Designing a minibinder against a halobacterial copper resistance protein D domain-containing protein

Target sequence: MVLSHPTALLVRWLHVAGVAVAVGGAALTWAASHRADSTGRIDPAHTALAVAATYEWLFWGSLGVVVAAGVGNLGSLGPGVSPLETTWGTTLALKLAILTAFLAGSAVRTLWISFAAGRPSDDAISVTRLRTVYGVTTLTLLALVGFGEVLAHG

Starting binder: MQIILNFFEIQAELQVRLLKKFIKYLIKKYKKKNGNPEKVKKFKKRIKKALIRKFGLFLFFVGFGFKIFVNKKDVKKYKKIAKKFKKKLKKIQ

The predicted pose of the binder on its target:
Amino acid sequence: MVLSHPTALLVRWLHVAGVAVAVGGAALTWAASHRADSTGRIDPAHTALAVAATYEWLFWGSLGVVVAAGVGNLGSLGPGVSPLETTWGTTLALKLAILTAFLAGSAVRTLWISFAAGRPSDDAISVTRLRTVYGVTTLTLLALVGFGEVLAHG
Amino acid sequence: MQIILNFFEIQAELQVRLLKKFIKYLIKKYKKKNGNPEKVKKFKKRIKKALIRKFGLFLFFVGFGFKIFVNKKDVKKYKKIAKKFKKKLKKIQ
């Protein structure tokens, strides 16, 4: 079945929206951490951690939407395309391997944030580590978006 | 589709192993500063719940994508993998 125009637009829209939330949220969390790091005060540090905890929800939700849209894209390409099993399968396997590593790292990040948020409020908060983690997350997301575009468009 | 299902199954196994190790590390670190066994138990439950809820959201959206775009056989396989993964996360000591 040829994918209808409204369905194709919805899938693309969901993918773009999901990526925007994931990247934007990570960048915002980085910015909050950077501000907290530059002031050195405890109140901005607590705010940055709260933003990070909220972002972990947005991250897993938005990434679920992105993967769901990816499943839709694969379904729209399956029938009637040239034999892609060797090359296409290898490309897909590479994309999934990179995604797996990123999800593994993100799960560790989520646990670390849960640990940090669960400590008494008077404990020291490592805003430098928070800034670094979300900086790396933002850059990794941007790289994955760019890498995915290169693989799709070749 | 089998490649995608294999990805989820492999990812689930690797994630459980990694998270077991990291949760153990975090509990040891928390216990070092707070020796109260009841607080340690409560903390462990809280971080596990937080992780399971977020992965639940992720799996829910992916499952919705499967329902819309994928045949019933493969949706059933995905649901089985997702359920097994969540069950293993809940069993992490």

The site is largely helical and nonpolar. The binder's first helix lies along the target from Leu96 to Phe115, while its second covers Trp57 to Gly72 and reaches Ser114. All structures and outcomes here are model predictions, and experiments could show different effects on binding.

Each variant makes substitutions in the baseline, the best binder so far. Substituted residues belong to the binder, and the partners they touch belong to the target.

1. What does Q15Y+F58L do? Prediction: the score is essentially unchanged. Tyr15 hydrogen-bonds to the target backbone at Thr100, whereas Gln15 used Leu103. The smaller Leu58 keeps target Trp60 and Leu63 but gives up Gly64 and Val67. The baseline stays.

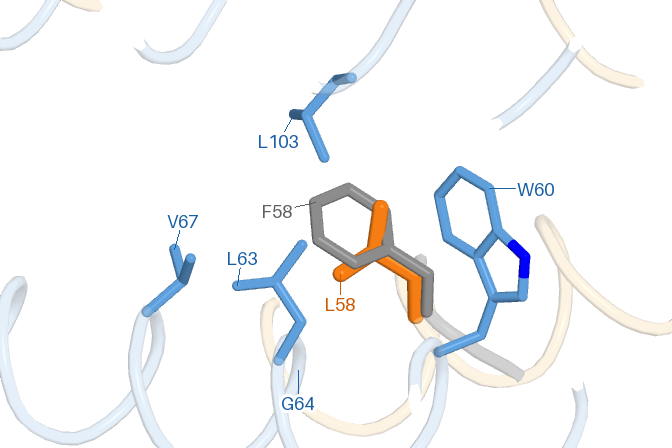
F58L near target Trp60, Leu63, Gly64 and Val67, with the old side chain gray, the new one orange and target residues blue. Only one of the repeated predictions is pictured each time, with dashes for its possible hydrogen bonds; the text counts only contacts that most of the models share.

2. How does F22Y+K29R+F69W fare? Prediction: it is level with the baseline, which stays. The larger Trp69 additionally reaches target Leu3 and Thr7, but Tyr22 loses Trp112. Arg29 leaves Phe115 and sits near the like charges of Arg119 and Arg129. Gains and losses may cancel.

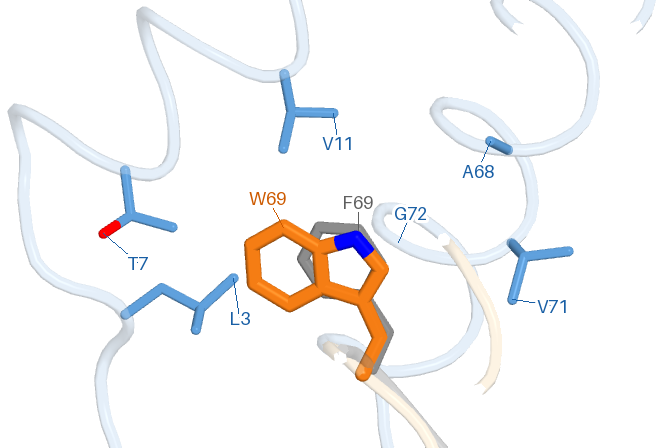
F69W with target Leu3, Thr7, Val11 and Gly72.

3. What follows from I47L? Prediction: the effect is neutral, so the baseline holds. Leu47 adds target Phe115 to its Ser114 contact, while binder Arg46 loses its hydrogen bond to the Gly118 backbone. Either aliphatic shape seems acceptable.

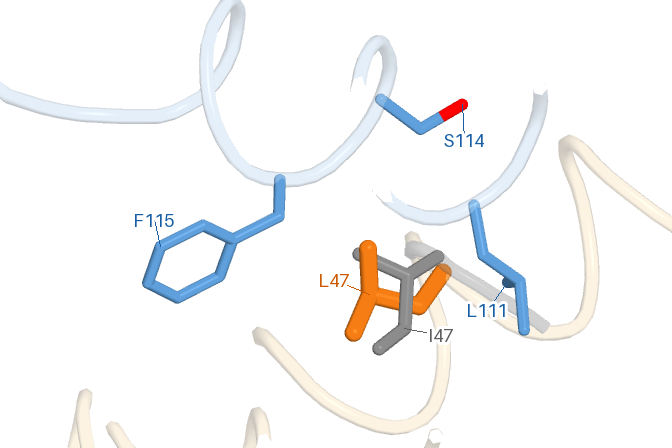
I47L beside target Leu111, Ser114 and Phe115.

4. What happens with I23M+K54Y? Prediction: the variant is far inferior by the score and is dropped. Ile23 previously touched target Leu111, and Lys54 lay against Glu56, Trp57, Trp60 and Thr110. A flexible, positive lysine may suit that acidic and aromatic patch better than tyrosine, but the variant cannot be placed reliably, so the cause is uncertain.

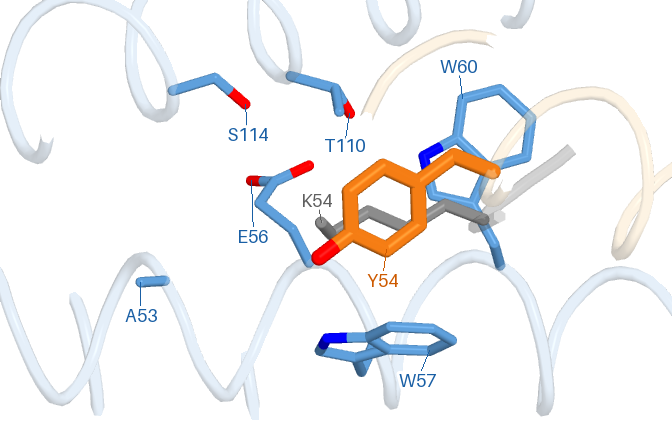
K54Y laid onto the baseline's pose, near target Glu56, Trp57, Trp60 and Thr110.

5. How does Q15R+K29R compare? Prediction: the effect is strongly negative, and the baseline stands. Arg15 touches target Ala107 but lacks glutamine's hydrogen bond to the Leu103 backbone. Arg29 leaves Phe115, as does binder Tyr30. Since K29R was tolerated in variant 2, suspicion falls on placing a charge at position 15, against a nonpolar surface.

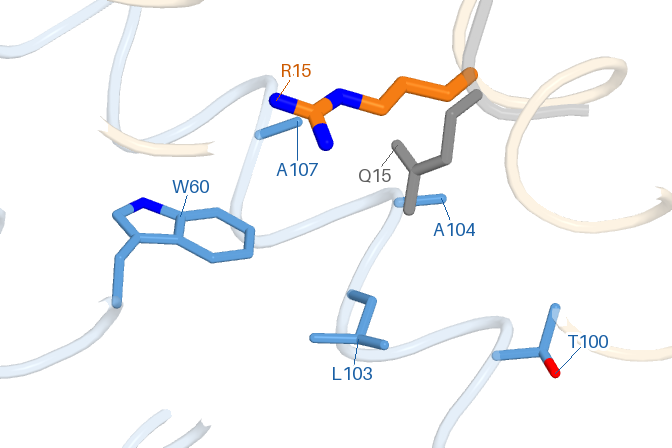
Q15R with target Leu103, Ala104 and Ala107.

6. What does A50D do? Prediction: it is superior by the score and becomes the baseline. Ala50 only grazed target Ser114, whereas Asp50 rests against it and forms a hydrogen bond. Pairing a carboxylate with the serine hydroxyl plausibly explains the gain, although nearby contacts also shift.

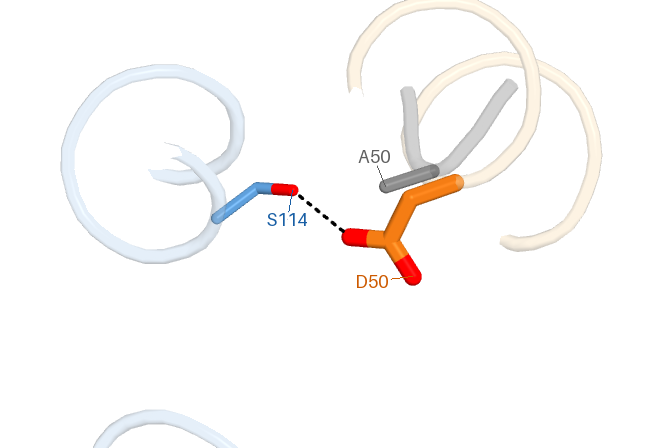
A50D next to target Ser114.

7. Where does L19F+F22L lead? Prediction: the effect is negative, and the pair is discarded. Phe19 loses target Val108, Leu22 loses Trp112, and binder Ile23 and Ile47 both leave Leu111. Moving the ring from position 22 to 19 may disrupt packing around Leu111.

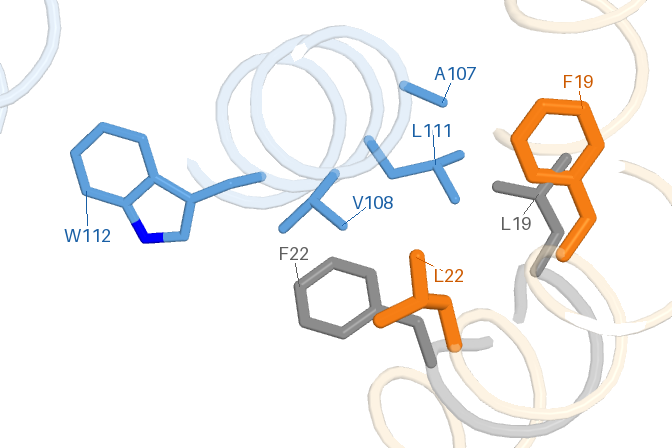
L19F and F22L against target Ala107, Val108, Leu111 and Trp112.

8. What comes of Q11L+L57G? Prediction: by the score it is inferior, so the baseline remains. Leu11 keeps target Thr100 and Leu103 and adds Ala104. Binder Gly57, however, loses leucine's contacts with target Trp57 and Gly61. Glycine also tends to destabilize helices, making it the likelier cause.

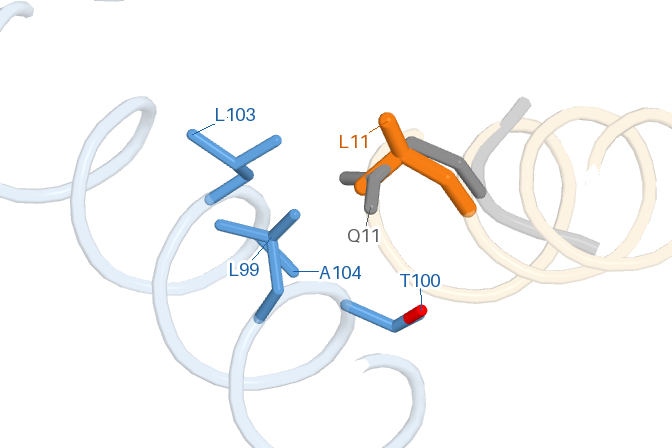
Q11L beside target Thr100, Leu103 and Ala104.

9. How does Q11I+F61V perform? Prediction: there is no clear difference, and neither substitution is kept. Ile11 retains target Thr100 but loses Leu103. Binder Val61 keeps Gly64 and Val65 without reaching target Gly61. Tolerance of an aliphatic residue at 11 fits the idea that glycine hurt variant 8.

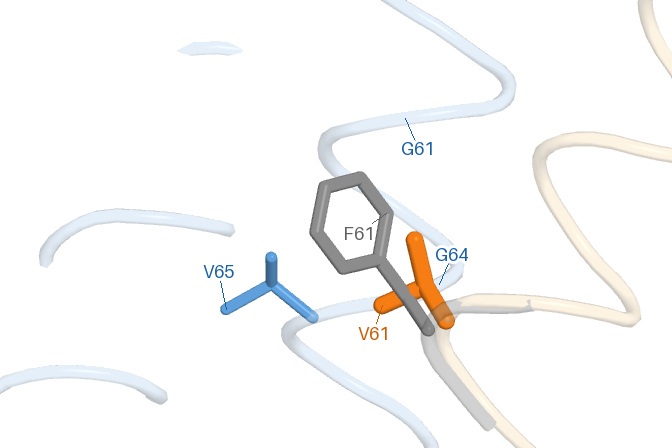
F61V facing target Gly61, Gly64 and Val65.

10. What is the effect of L18V+F43M+F55M? Prediction: it is positive, and all three enter the baseline. Flexible Met43 keeps target Phe115 and Gly118 and adds Arg119. Met55 preserves the Trp60 contact, while the shorter Val18 leaves Ala104. Binder Gln11 and Arg46 gain hydrogen bonds to Thr100 and the Ser114 backbone, respectively. Slimmer side chains may let the helices settle, but no single substitution can be credited.

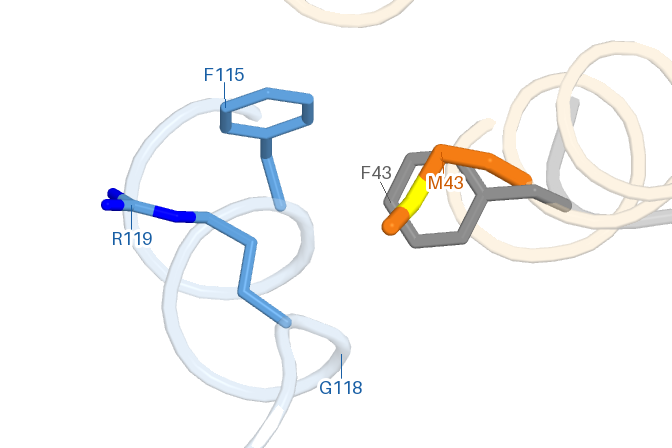
F43M with target Phe115, Gly118 and Arg119.

11. What about V70F? Prediction: the score is about the same, and the baseline holds. Val70, in a binder loop, only brushed target Val71. Phe70 lies against both Val71 and Gly75, yet the added contact brings no evident benefit.

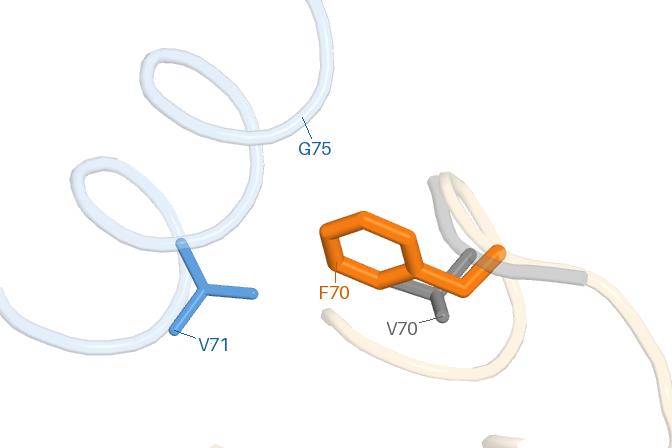
V70F near target Val71 and Gly75.

12. How does I23V+F69L fare? Prediction: the effect is neutral, so it is not adopted. Val23 still reaches target Leu111, and Leu69 keeps Val11 and Gly72 while losing Leu3. Binder Gln11 loses its Thr100 hydrogen bond. Somewhat smaller nonpolar side chains appear sufficient at both positions.

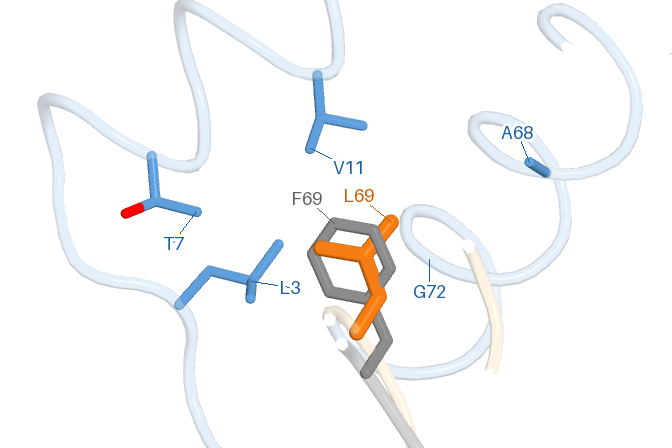
F69L with target Leu3, Val11 and Gly72.

13. What does R46L+M55L do? Prediction: it matches the baseline without replacing it. Leu55 meets target Trp60 as methionine did. Leu46 cannot reproduce arginine's hydrogen bond to the Ser114 backbone, and the bond from binder Gln11 to Thr100 also disappears. Neither bond seems essential.

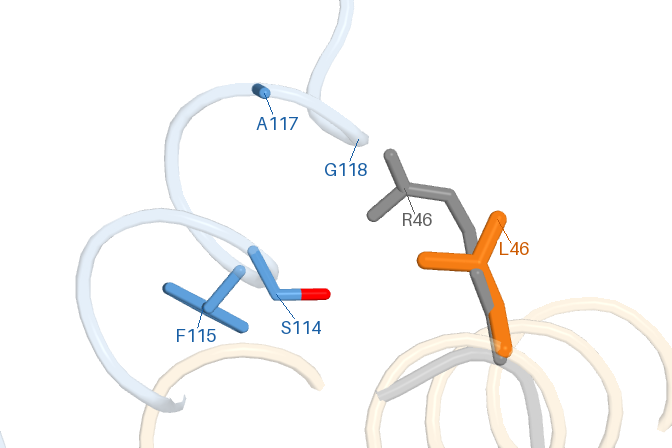
R46L beside target Ser114 and Gly118.

14. What happens with F61L+F69H? Prediction: the score hardly moves, and the baseline stays. Binder Leu61 keeps target Gly61 and Gly64 but loses Val65. The more polar His69 retains only Gly72. This end of the second helix appears forgiving.

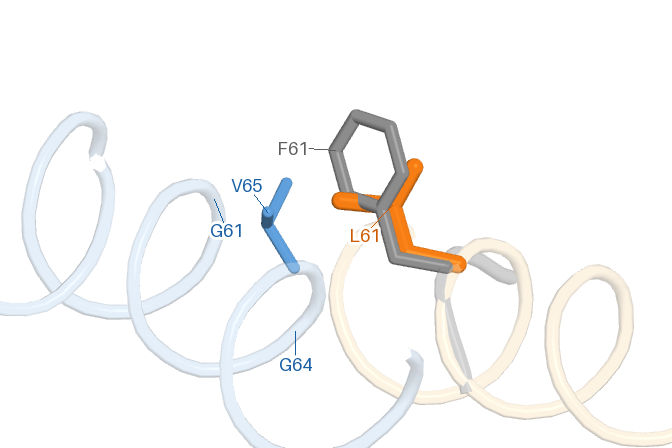
F61L against target Gly61, Gly64 and Val65.

15. How does M1V+L26I+R53Y compare? Prediction: it is inferior by the score and is set aside. Ile26 keeps target Phe115 but loses Leu111, perhaps because it branches closer to the backbone. Val1 loses methionine's already faint contacts, and Tyr53 meets Trp57 as arginine did. The Leu111 loss is a possible but untested cause.

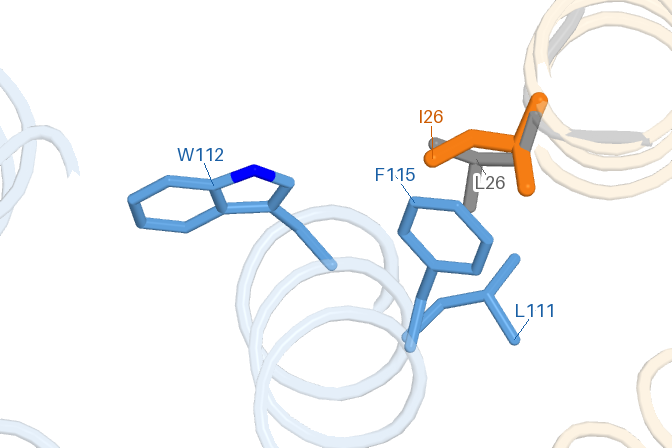
L26I with target Leu111, Trp112 and Phe115.

16. What follows from I3F+L19A? Prediction: the effect is positive, and both join the baseline. Binder Phe3 rests on target Leu96, whereas Ile3 touched Val81. Ala19 gives up Ala107 and only skims Leu111. The ring may cover Leu96 well, or reduced bulk at 19 may ease packing, which would fit variant 7. Their contributions cannot be separated.

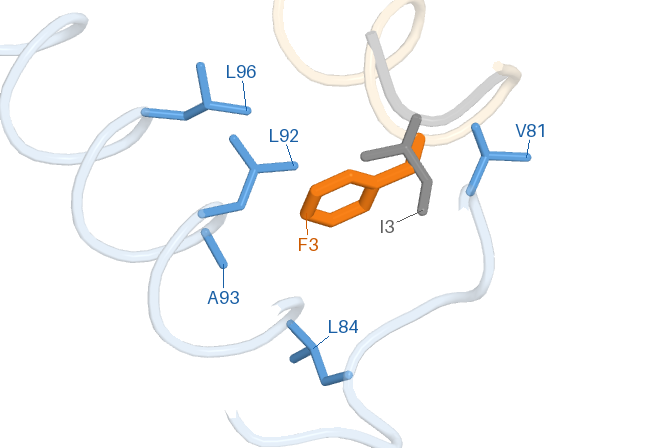
I3F among target Val81, Leu92 and Leu96.

The best design overall is variant 16, carrying I3F+L19A along with A50D and L18V+F43M+F55M. It is far superior to the start by the score, and its interface is modelled with confidence.

Final binder: MQFILNFFEIQAELQVRVAKKFIKYLIKKYKKKNGNPEKVKKMKKRIKKDLIRKMGLFLFFVGFGFKIFVNKKDVKKYKKIAKKFKKKLKKIQ

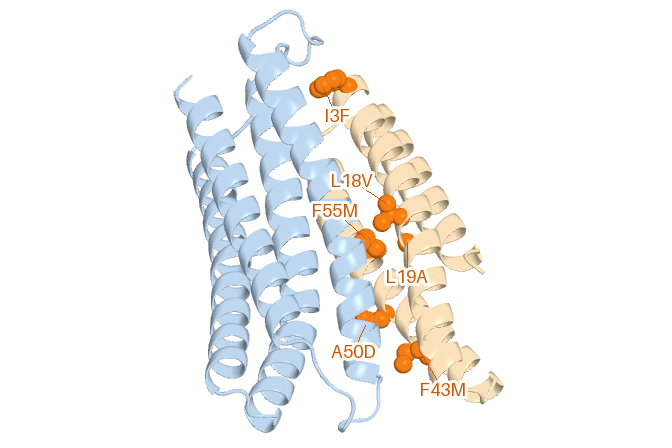
The final complex, with the target pale blue, the binder pale orange and side chains that differ from the start as orange spheres.

What does this target want? The predictions favor broad nonpolar coverage with a few well-placed polar groups. On the binder's first helix, Phe3 and Phe7 cover target Leu96, while Phe22, Ile23 and Leu26 gather around Leu111. They favor an aromatic ring at 22, small side chains at 18 and 19, and an uncharged hydrogen-bonding residue at 15.

On the second helix, they favor Asp50 opposite target Ser114, the only gain traced to a single substitution. Methionine fits at binder positions 43 and 55, Lys54 is worth keeping beside target Glu56 and Trp60, and Leu57 and Phe58 cover the neighboring surface. Binder positions 46, 61, 69 and 70 appear permissive.

The predictions discourage arginine at 15, moving the ring from 22 to 19, and glycine at 57. Tyrosine at 54 and isoleucine at 26 also warrant caution, though all these warnings come from combined substitutions.